Biochemist: The site on our target, an Xcc1710-like domain-containing protein from Thiothrix, mixes greasy side chains with polar and charged ones. How can a nanobody cover such a surface and repay the cost of stripping away its water?

The target sequence is: MQFSEDQPQAAYLIQAYDSGWVQIQNQRLTRPFIVSGQTLISDWVTTSFEELQTEHLQALFALKPEVILIGCGDSPSLPTPAIYRALVEHGIGFELMTTDAACRTYTILLAEGRSVAAALFP

The starting nanobody is: DVQLVESGGGLVQPGGSLRLSCAASESSLRYFYMAWYRQGPGEQRELVAVIYSDDYTQYADSVKGRFTISRDNAKNMVYLLMSNLRPEDTAVYYCNRWSGEPWGQGTQVTVSS

Structure prediction before any mutation:
Amino acid sequence: MQFSEDQPQAAYLIQAYDSGWVQIQNQRLTRPFIVSGQTLISDWVTTSFEELQTEHLQALFALKPEVILIGCGDSPSLPTPAIYRALVEHGIGFELMTTDAACRTYTILLAEGRSVAAALFP
Amino acid sequence: DVQLVESGGGLVQPGGSLRLSCAASESSLRYFYMAWYRQGPGEQRELVAVIYSDDYTQYADSVKGRFTISRDNAKNMVYLLMSNLRPEDTAVYYCNRWSGEPWGQGTQVTVSS
């Protein structure tokens, strides 16, 4: 892993994680959210990951990242077929994982200067 | 609000080892992404190692295989074990949260034959 000498300015950096919350900019977020280096959507959806609908993905796609991360909660979970198809058909590389792993991967990719957007279920 | 104090630095010969310690006095470090940084003479501060809240670790290429970051949540401590030290590892070493504030005084490591 190659570290930059400076932290990205104005970037939304994940600071801390535990089950049920993620800390960004000294705020603990407990509801599903979308984050990228320049955007935070803190009231994204009120559904669980299992109840996610394809129209909810539009906010994520609109950020036009190079990589999409989806943190599906504390345990691995499969998306519905409709969600999986929508992700594949959109054509941006994506990864599904636990929220803890997604937070770490987001942090790594952001530090490397990559364009990443993460949809995270705390 | 977290006060971090670095210690364990010193003068060591090339090839030697040191363990640096980072103590927090008031707030738990358990949930935070924590890091060691270093700043050599006339250089910019650089990130050396990161430990995440789940104890996953990452290292700068220059120290990979030689340095180990760890934490002890019960003692509220973060450590950097440095092995096979080289003259270019000479720097002031700082422990901090990923957000990078506030900086402590650091601990000096000098590697000299």
């Amino acid at each position: 892993m190659q570290f930059s000498e400076d932290q990205p300015q104005a970037a939304y950096l994940i600071q801390a994680y535990d089950s049920g919350w993620v800390q960004i900019q000294n705020q603990r977020l407990t509801r599903p959210f979308i984050v990228s280096g320049q955007t935070l959507i803190s009231d994204w959806v009120t559904t669980s990951f299992e109840e996610l609908q394809t129209e909810h993905l539009q906010a994520l796609f609109a950020l036009k990242p190079e990589v999409i991360l989806i943190g599906c909660g504390d345990s691995p979970s499969l998306p519905t077929p409709a969600i999986y198809r929508a992700l594949v058909e959109h054509g941006i590389g994506f990864e599904l994982m636990t929220t803890d792993a997604a937070c770490r991967t987001y942090t790594i990719l952001l530090a490397e200067g990559r364009s990443v957007a993460a949809a995270l279920f705390p | 609000d977290v006060q971090l104090v670095e210690s364990g630095g010193g003068l060591v010969q090339p090839g030697g080892s040191l363990r640096l310690s980072c103590a927090a006095s008031e707030s738990s470090l358990r949930y935070f992404y924590m890091a060691w940084y270093r700043q050599g003479p006339g250089e910019q501060r650089e990130l050396v190692a990161v430990i995440y809240s789940d104890d996953y670790t990452q290292y700068a290429d220059s120290v990979k295989g030689r340095f180990t970051i760890s934490r002890d949540n019960a003692k509220n401590m973060v450590y950097l074990l440095m092995s096979n030290l080289r003259p270019e590892d000479t720097a002031v070493y700082y422990c901090n949260r990923w957000s990078g504030e506030p900086w402590g005084q650091g601990t000096q490591v000098t590697v000299s034959s």

Structural biologist: Every structure and outcome here is a model prediction, so experiments might show something different. Numbering runs sequentially along each chain, without an antibody scheme. Each trial mutates the template, meaning the best design so far. At first that is the starting nanobody, which the model cannot place reliably on the target.

Biochemist: What happens with Tyr31→Trp in the binder's first binding loop, CDR1, plus Ser53→Asp and Asp54→Tyr in CDR2?

Structural biologist: Predicted affinity falls. The mutations enlarge a ring and move a negative charge along by one position, but neither design has a dependable pose to explain the result.

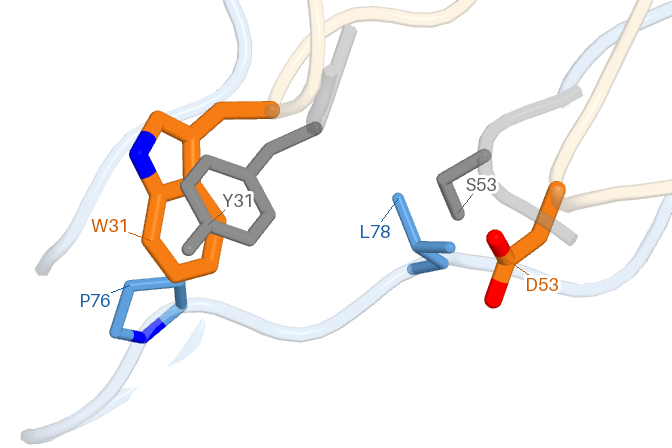
Tyr31→Trp and Ser53→Asp near target Pro76 and Leu78, with the old binder laid onto the new pose, old side chains gray, new ones orange and target residues blue. Dashes in these pictures mark polar contacts in a single prediction; the discussion ignores those that don't recur across predictions.

Biochemist: And Tyr33→Arg, Tyr52→Arg and Tyr56→Gly?

Structural biologist: That design is less likely to bind, by the model. It trades aromatic rings for positive charges and a flexible glycine, and its placement stays uncertain.

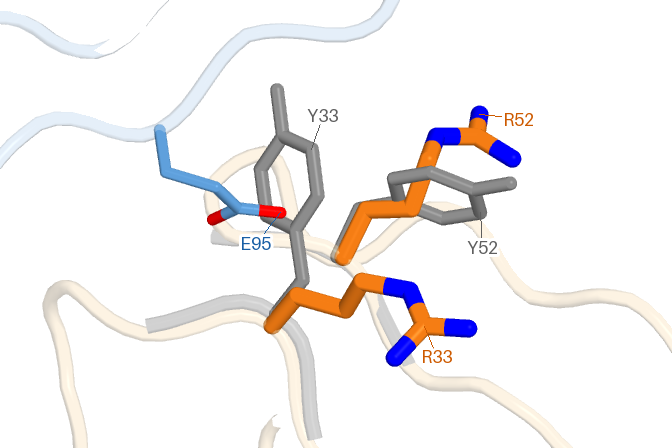
Tyr33→Arg and Tyr52→Arg near target Glu95, with the old binder laid onto the new pose.

Biochemist: What about Val50→Phe with Ser53→Ile?

Structural biologist: Predicted affinity decreases. CDR2 gains hydrophobic bulk, yet no trustworthy interface emerges.

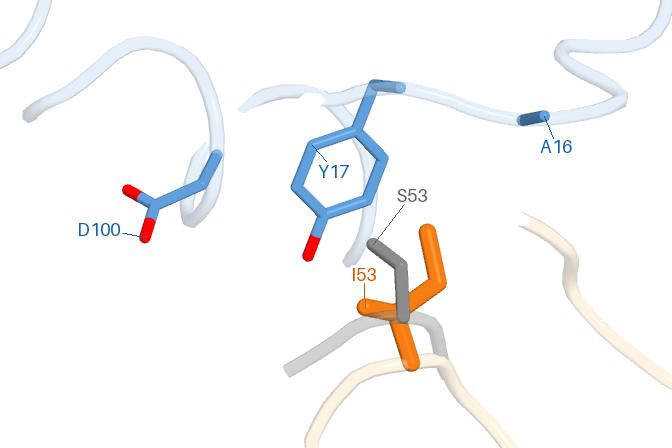
Ser53→Ile with target Ala16, Tyr17 and Asp100.

Biochemist: How do Tyr31→His and Tyr52→Arg fare?

Structural biologist: Binding is less likely, by the model. With the pose unresolved, I cannot assign the loss to either mutation.

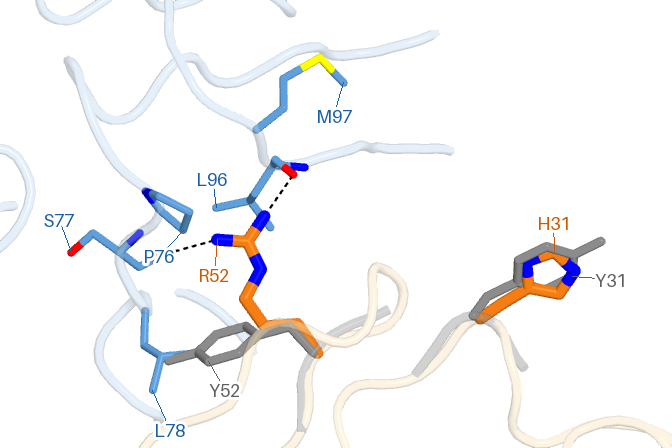
Tyr31→His and Tyr52→Arg near target Pro76, Leu78 and Met97, with the old binder overlaid on the new pose.

Biochemist: And Tyr31→Phe with Asp54→Glu?

Structural biologist: Predicted affinity falls. These conservative changes remove a hydroxyl and lengthen an acid, and there are no reliable contacts to interpret.

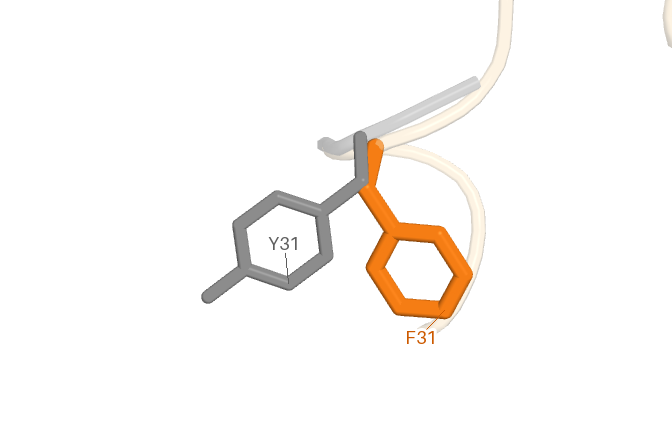
Tyr31→Phe, with the old binder overlaid on the new pose and no target residue near enough to draw.

Biochemist: What comes of Tyr33→Trp and Gln58→Asn?

Structural biologist: A decrease in predicted affinity. A larger ring and a shorter amide leave the placement unsettled, and the starting nanobody remains the template.

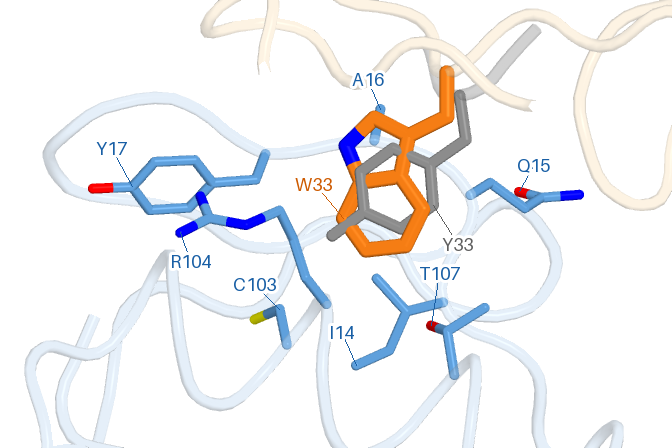
Tyr33→Trp with target Ile14 to Tyr17, Cys103, Arg104 and Thr107.

Biochemist: What about Tyr31→His with Ser99→Gly in CDR3?

Structural biologist: Predicted affinity rises, and this becomes the template. There is now a credible pose. Binder His31 lies against target Asp18 and Trp21, and its backbone hydrogen-bonds to that of target Tyr17, on a strand. Binder Gly99 only grazes target Leu13 and Gln15. A compact polar ring may suit a spot that is both acidic and aromatic, or glycine may let CDR3 relax. The trial does not separate them, and His31 was not enough alongside Arg52.

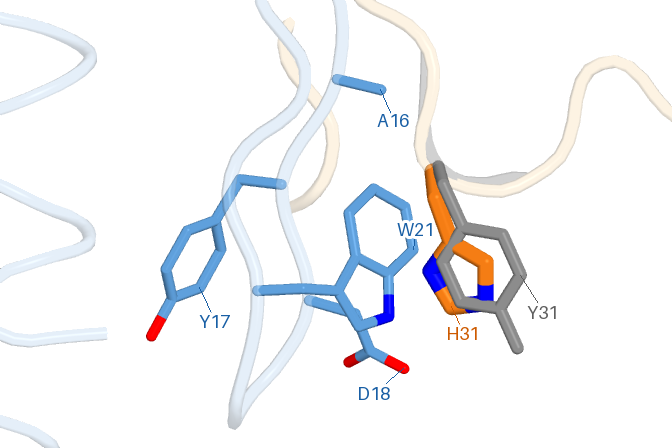
Tyr31→His with target Ala16, Tyr17, Asp18 and Trp21.

Biochemist: From that template, what do Tyr33→Phe and Tyr56→Phe do?

Structural biologist: They make binding less likely, by the model. Binder Phe33 keeps the backbone hydrogen bond to target Gln15 and the packing along Ile14 to Ala16, but exchanges target Thr107 for Tyr17 and Cys103. Either ring at binder position 56 rests against target Arg104. Only hydroxyls are removed, so at least one presumably helps, perhaps by positioning its ring.

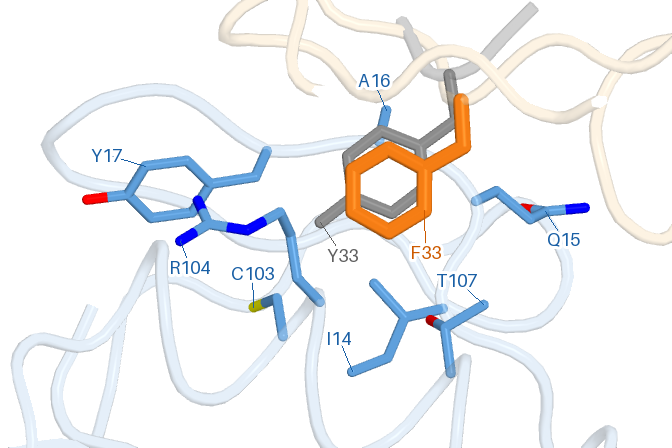
Tyr33→Phe with target Ile14 to Tyr17, Cys103 and Thr107.

Biochemist: And His31→Asp, Tyr33→Leu and Ser53→Ile?

Structural biologist: Predicted affinity falls sharply, and the pose becomes uncertain. In the template, all these binder positions engage the target strand, with Ser53 hydrogen-bonding to the backbone of target Tyr17. Isoleucine has no hydroxyl, leucine has no flat ring, and the new aspartate might be repelled by target Asp18. Any of these could contribute.

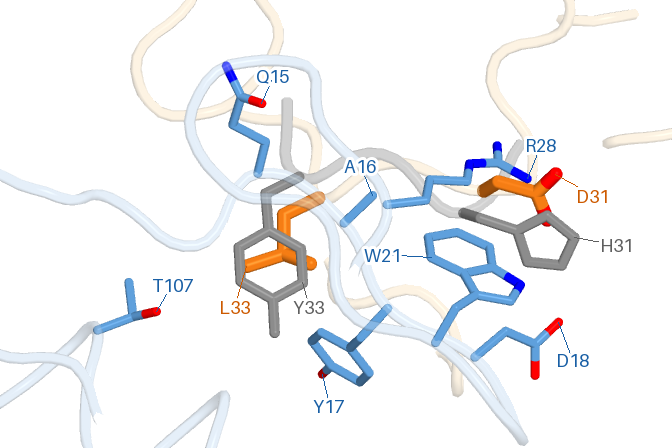
Tyr33→Leu and His31→Asp with target Gln15 to Asp18, Trp21 and Thr107.

Biochemist: How about Tyr33→His with Tyr59→Met?

Structural biologist: The design is far less likely to bind, by the model, and has no dependable placement. Histidine may fill the space of binder Tyr33 poorly. However, binder Tyr59, whose backbone pairs with that of target Met1 in the template, changes too.

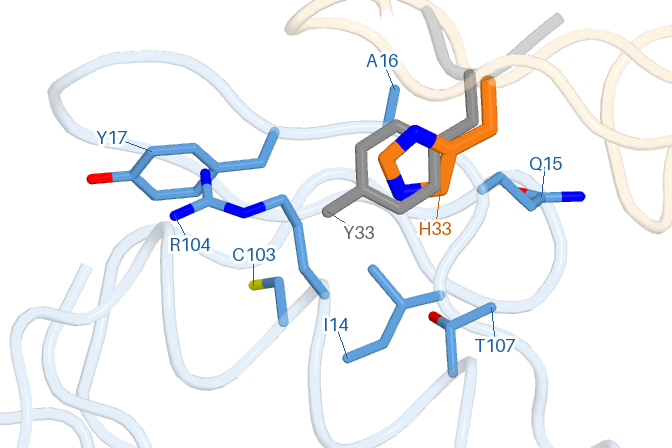
Tyr33→His with target Ile14 to Tyr17, Cys103 and Thr107.

Biochemist: What follows from Phe32→Gln, Tyr33→Asn and Ser53→Ile?

Structural biologist: A large decrease in predicted affinity. The template's Phe32 sits against target Ala16 and Gln23, whereas the variant cannot be placed reliably. Replacing neighbouring rings with amides plausibly removes packing along the strand, though Ile53 may also cost something.

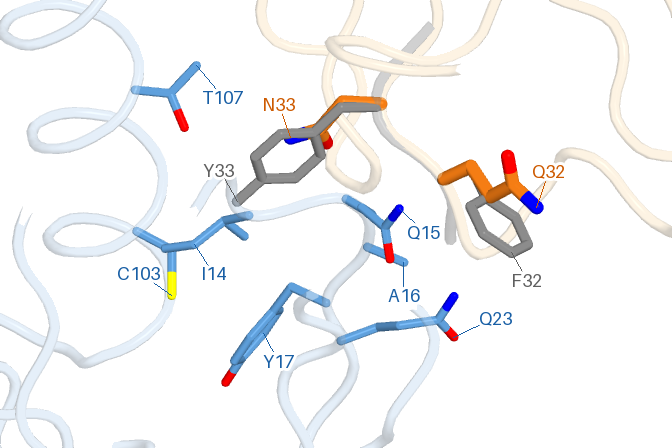
Tyr33→Asn and Phe32→Gln near target Gln15, Ala16 and Gln23, with the variant laid onto the earlier design's pose.

Biochemist: And Tyr33→Ser with Tyr59→Lys?

Structural biologist: Predicted affinity falls steeply, with no clear pose. Serine is probably too short to reach from the target strand to Thr107 on the helix as binder Tyr33 does. The lysine's effect cannot be separated out.

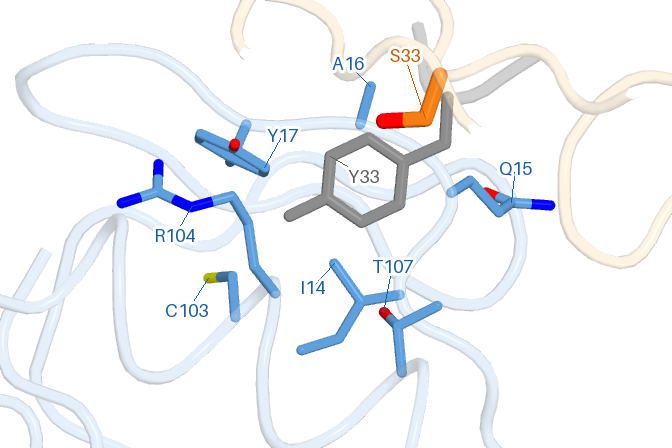
Tyr33→Ser with target Ile14 to Tyr17, Cys103 and Thr107.

Biochemist: Suppose Tyr33→Ser comes with Tyr59→Phe and Gly99→Glu?

Structural biologist: Binding is again far less likely, by the model, and the placement is unreliable. Binder position 59 stays aromatic here, which adds suspicion to the loss of Tyr33, but glutamate might also crowd target Leu13 and Gln15.

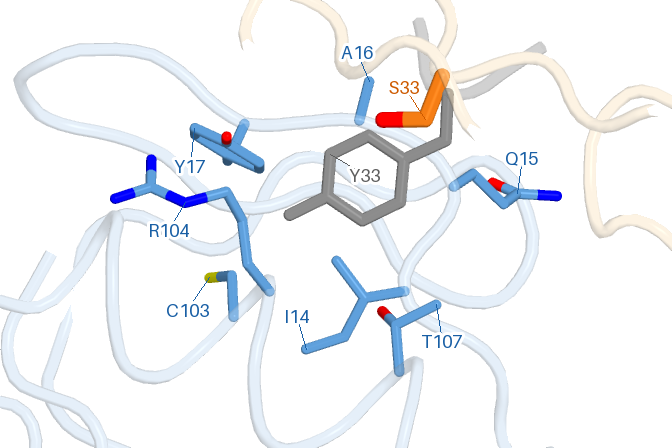
Tyr33→Ser beside target Gln15, Ala16, Arg104 and Thr107.

Biochemist: What do Phe32→Leu and Trp98→Pro do?

Structural biologist: Predicted affinity increases, and both enter the template. Locally, contact shrinks. Binder Leu32 only brushes target Gln15 and Ala16, while Pro98 keeps target Leu13 but gives up tryptophan's contacts with Thr107 and Ala111.

The pose shifts, though. Binder Leu47 meets target Ala111, binder Tyr52 hydrogen-bonds to the backbone of target Arg104, and binder Arg97 hydrogen-bonds to target Asn26, while binder Gln58 leaves target Met1. The gain may come from this reseating, or from proline stiffening CDR3.

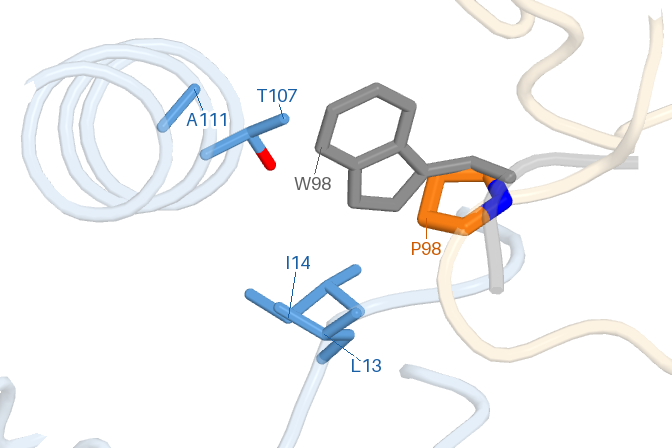
Trp98→Pro with target Leu13, Ile14, Thr107 and Ala111.

Biochemist: How about Leu32→Tyr, Tyr52→Phe and Tyr56→Asn?

Structural biologist: Predicted affinity rises greatly, and all are carried forward. Binder Tyr32 settles against target Ala16. Binder Phe52 loses the hydrogen bond but adds target Ile108 to its contacts with Arg104 and Thr107, and a nonpolar ring may suit that stretch of helix. Binder Asn56 largely withdraws from target Arg104, which binder Asp54 now meets.

There are losses too: binder Tyr33 leaves target Ala16 and Tyr17, and binder Leu47 leaves target Ala111. No single mutation can take the credit.

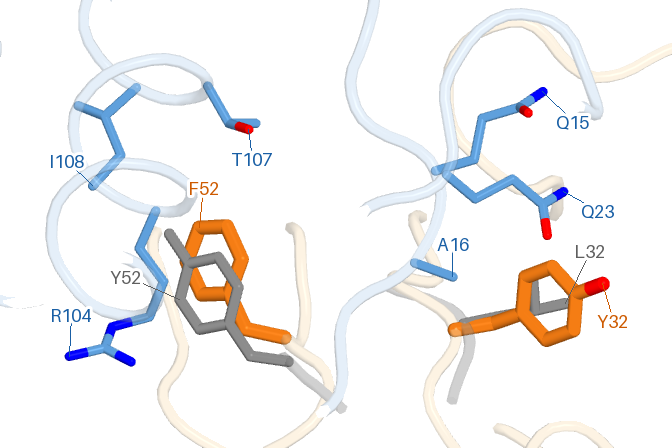
Tyr52→Phe and Leu32→Tyr with target Ala16, Arg104, Thr107 and Ile108.

Biochemist: And Asp55→Gly with Gln58→Tyr?

Structural biologist: This design is more likely to bind, by the model, and becomes the template. Binder Gln58 reaches only target Ile108, whereas Tyr58 also covers Ala111 and Glu112. The broad ring plausibly buries more of the helix. Neither residue at binder position 55 holds a lasting contact, although removing a charge or loosening the loop could help indirectly.

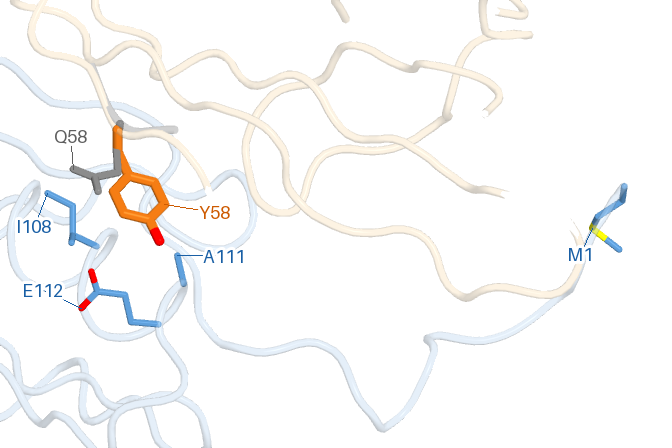
Gln58→Tyr with target Met1, Ile108, Ala111 and Glu112.

Biochemist: What happens with His31→Asn, Asp54→Tyr and Tyr58→His?

Structural biologist: Predicted affinity decreases sharply. Binder Asn31 preserves histidine's contacts. Binder Tyr54 lies against target Tyr17 and Asp100 and hydrogen-bonds to Asp18 and the Ser19 backbone, but the salt bridge from binder Asp54 to target Arg104 is gone. Binder His58 retains only target Ile108. I infer that losing the charge pair, the helix coverage or both outweighs the new bonds.

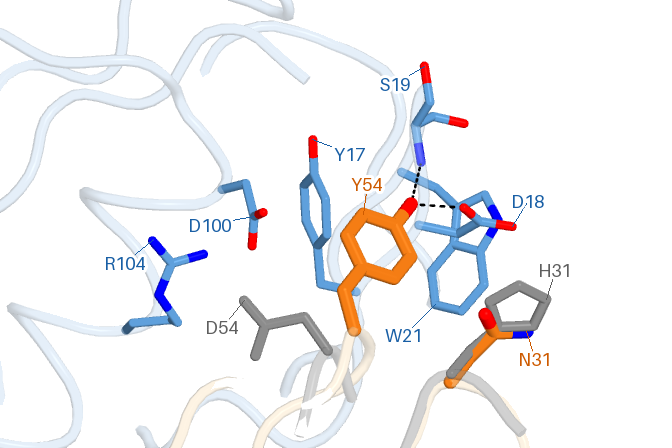
His31→Asn and Asp54→Tyr with target Tyr17, Asp18, Ser19, Trp21, Asp100 and Arg104.

Biochemist: And Ser53→Tyr with Gly99→Ser?

Structural biologist: There is a large fall in predicted affinity. Where binder Ser53 only skims target Tyr17, Tyr53 presses against it and Asp100, hydrogen-bonding to the latter. Binder Ser99 stays peripheral, adding a faint touch on target Ala11. Binder Tyr33, Asn56 and Pro98 gain contact with target Thr107, Arg104 and Gln15, respectively, while binder Asp54 loses its packing against Arg104. Contacts mostly grow, so they do not readily explain this outcome.

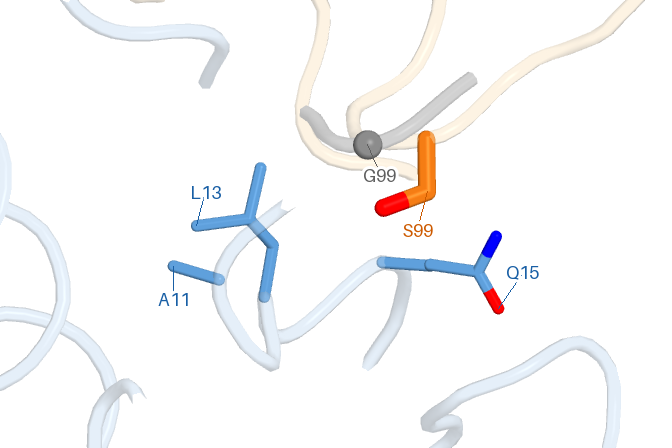
Gly99→Ser with target Ala11, Leu13 and Gln15.

Biochemist: What about Phe52→His and Glu101→Asp?

Structural biologist: By the model, binding is far less likely, and the pose is no longer dependable. Histidine puts a smaller, polar ring where binder Phe52 meets target Arg104, Thr107 and Ile108. That seems the likelier cause, since binder Glu101 only grazes target Phe3, but the trial does not isolate it.

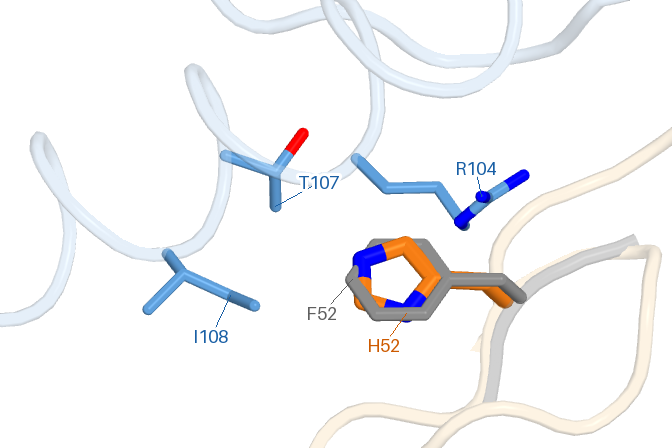
Phe52→His with target Arg104, Thr107 and Ile108.

Biochemist: Which design comes out best overall?

Structural biologist: The template carrying His31, Tyr32, Phe52, Gly55, Asn56, Tyr58, Pro98 and Gly99. Its predicted affinity is far above the starting design's, and its interface is modelled with confidence.

Its sequence is: DVQLVESGGGLVQPGGSLRLSCAASESSLRHYYMAWYRQGPGEQRELVAVIFSDGNTYYADSVKGRFTISRDNAKNMVYLLMSNLRPEDTAVYYCNRPGGEPWGQGTQVTVSS

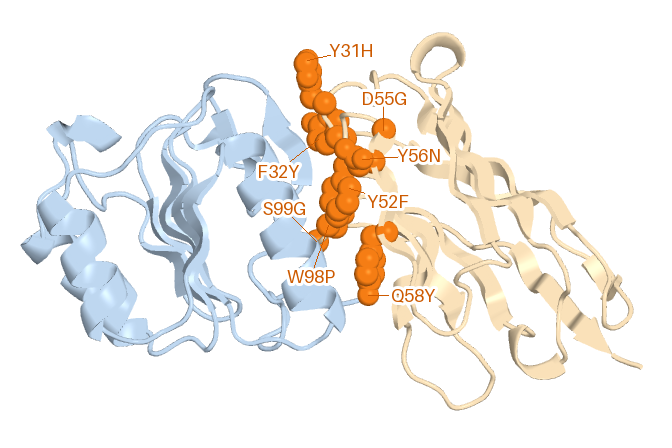
The whole final complex, with the target pale blue, the binder pale orange and side chains that differ from the start as orange spheres.

Biochemist: So what does this target want from a binder?

Structural biologist: The predictions favor backbone pairing along its strand and aromatic packing on its helix. At the strand, binder His31 and Tyr33 bond to the backbones of target Tyr17 and Gln15, while binder Tyr32 covers target Ala16. At the helix, the favored binder has a nonpolar ring at 52, a broad ring at 58, and an acid at 54 to pair with target Arg104, despite target Asp100 nearby. In CDR3, compact Pro98 meets target Leu13 and hydrogen-bonds through its backbone to target Gln15, with glycine favored next door.

The predictions argue against replacing binder Tyr33, putting bulky residues at 53, using histidine at 52 or 58, or giving up the salt bridge. Each of these preferences is inferred from mutations made in combination, and extra contacts alone do not guarantee higher predicted affinity.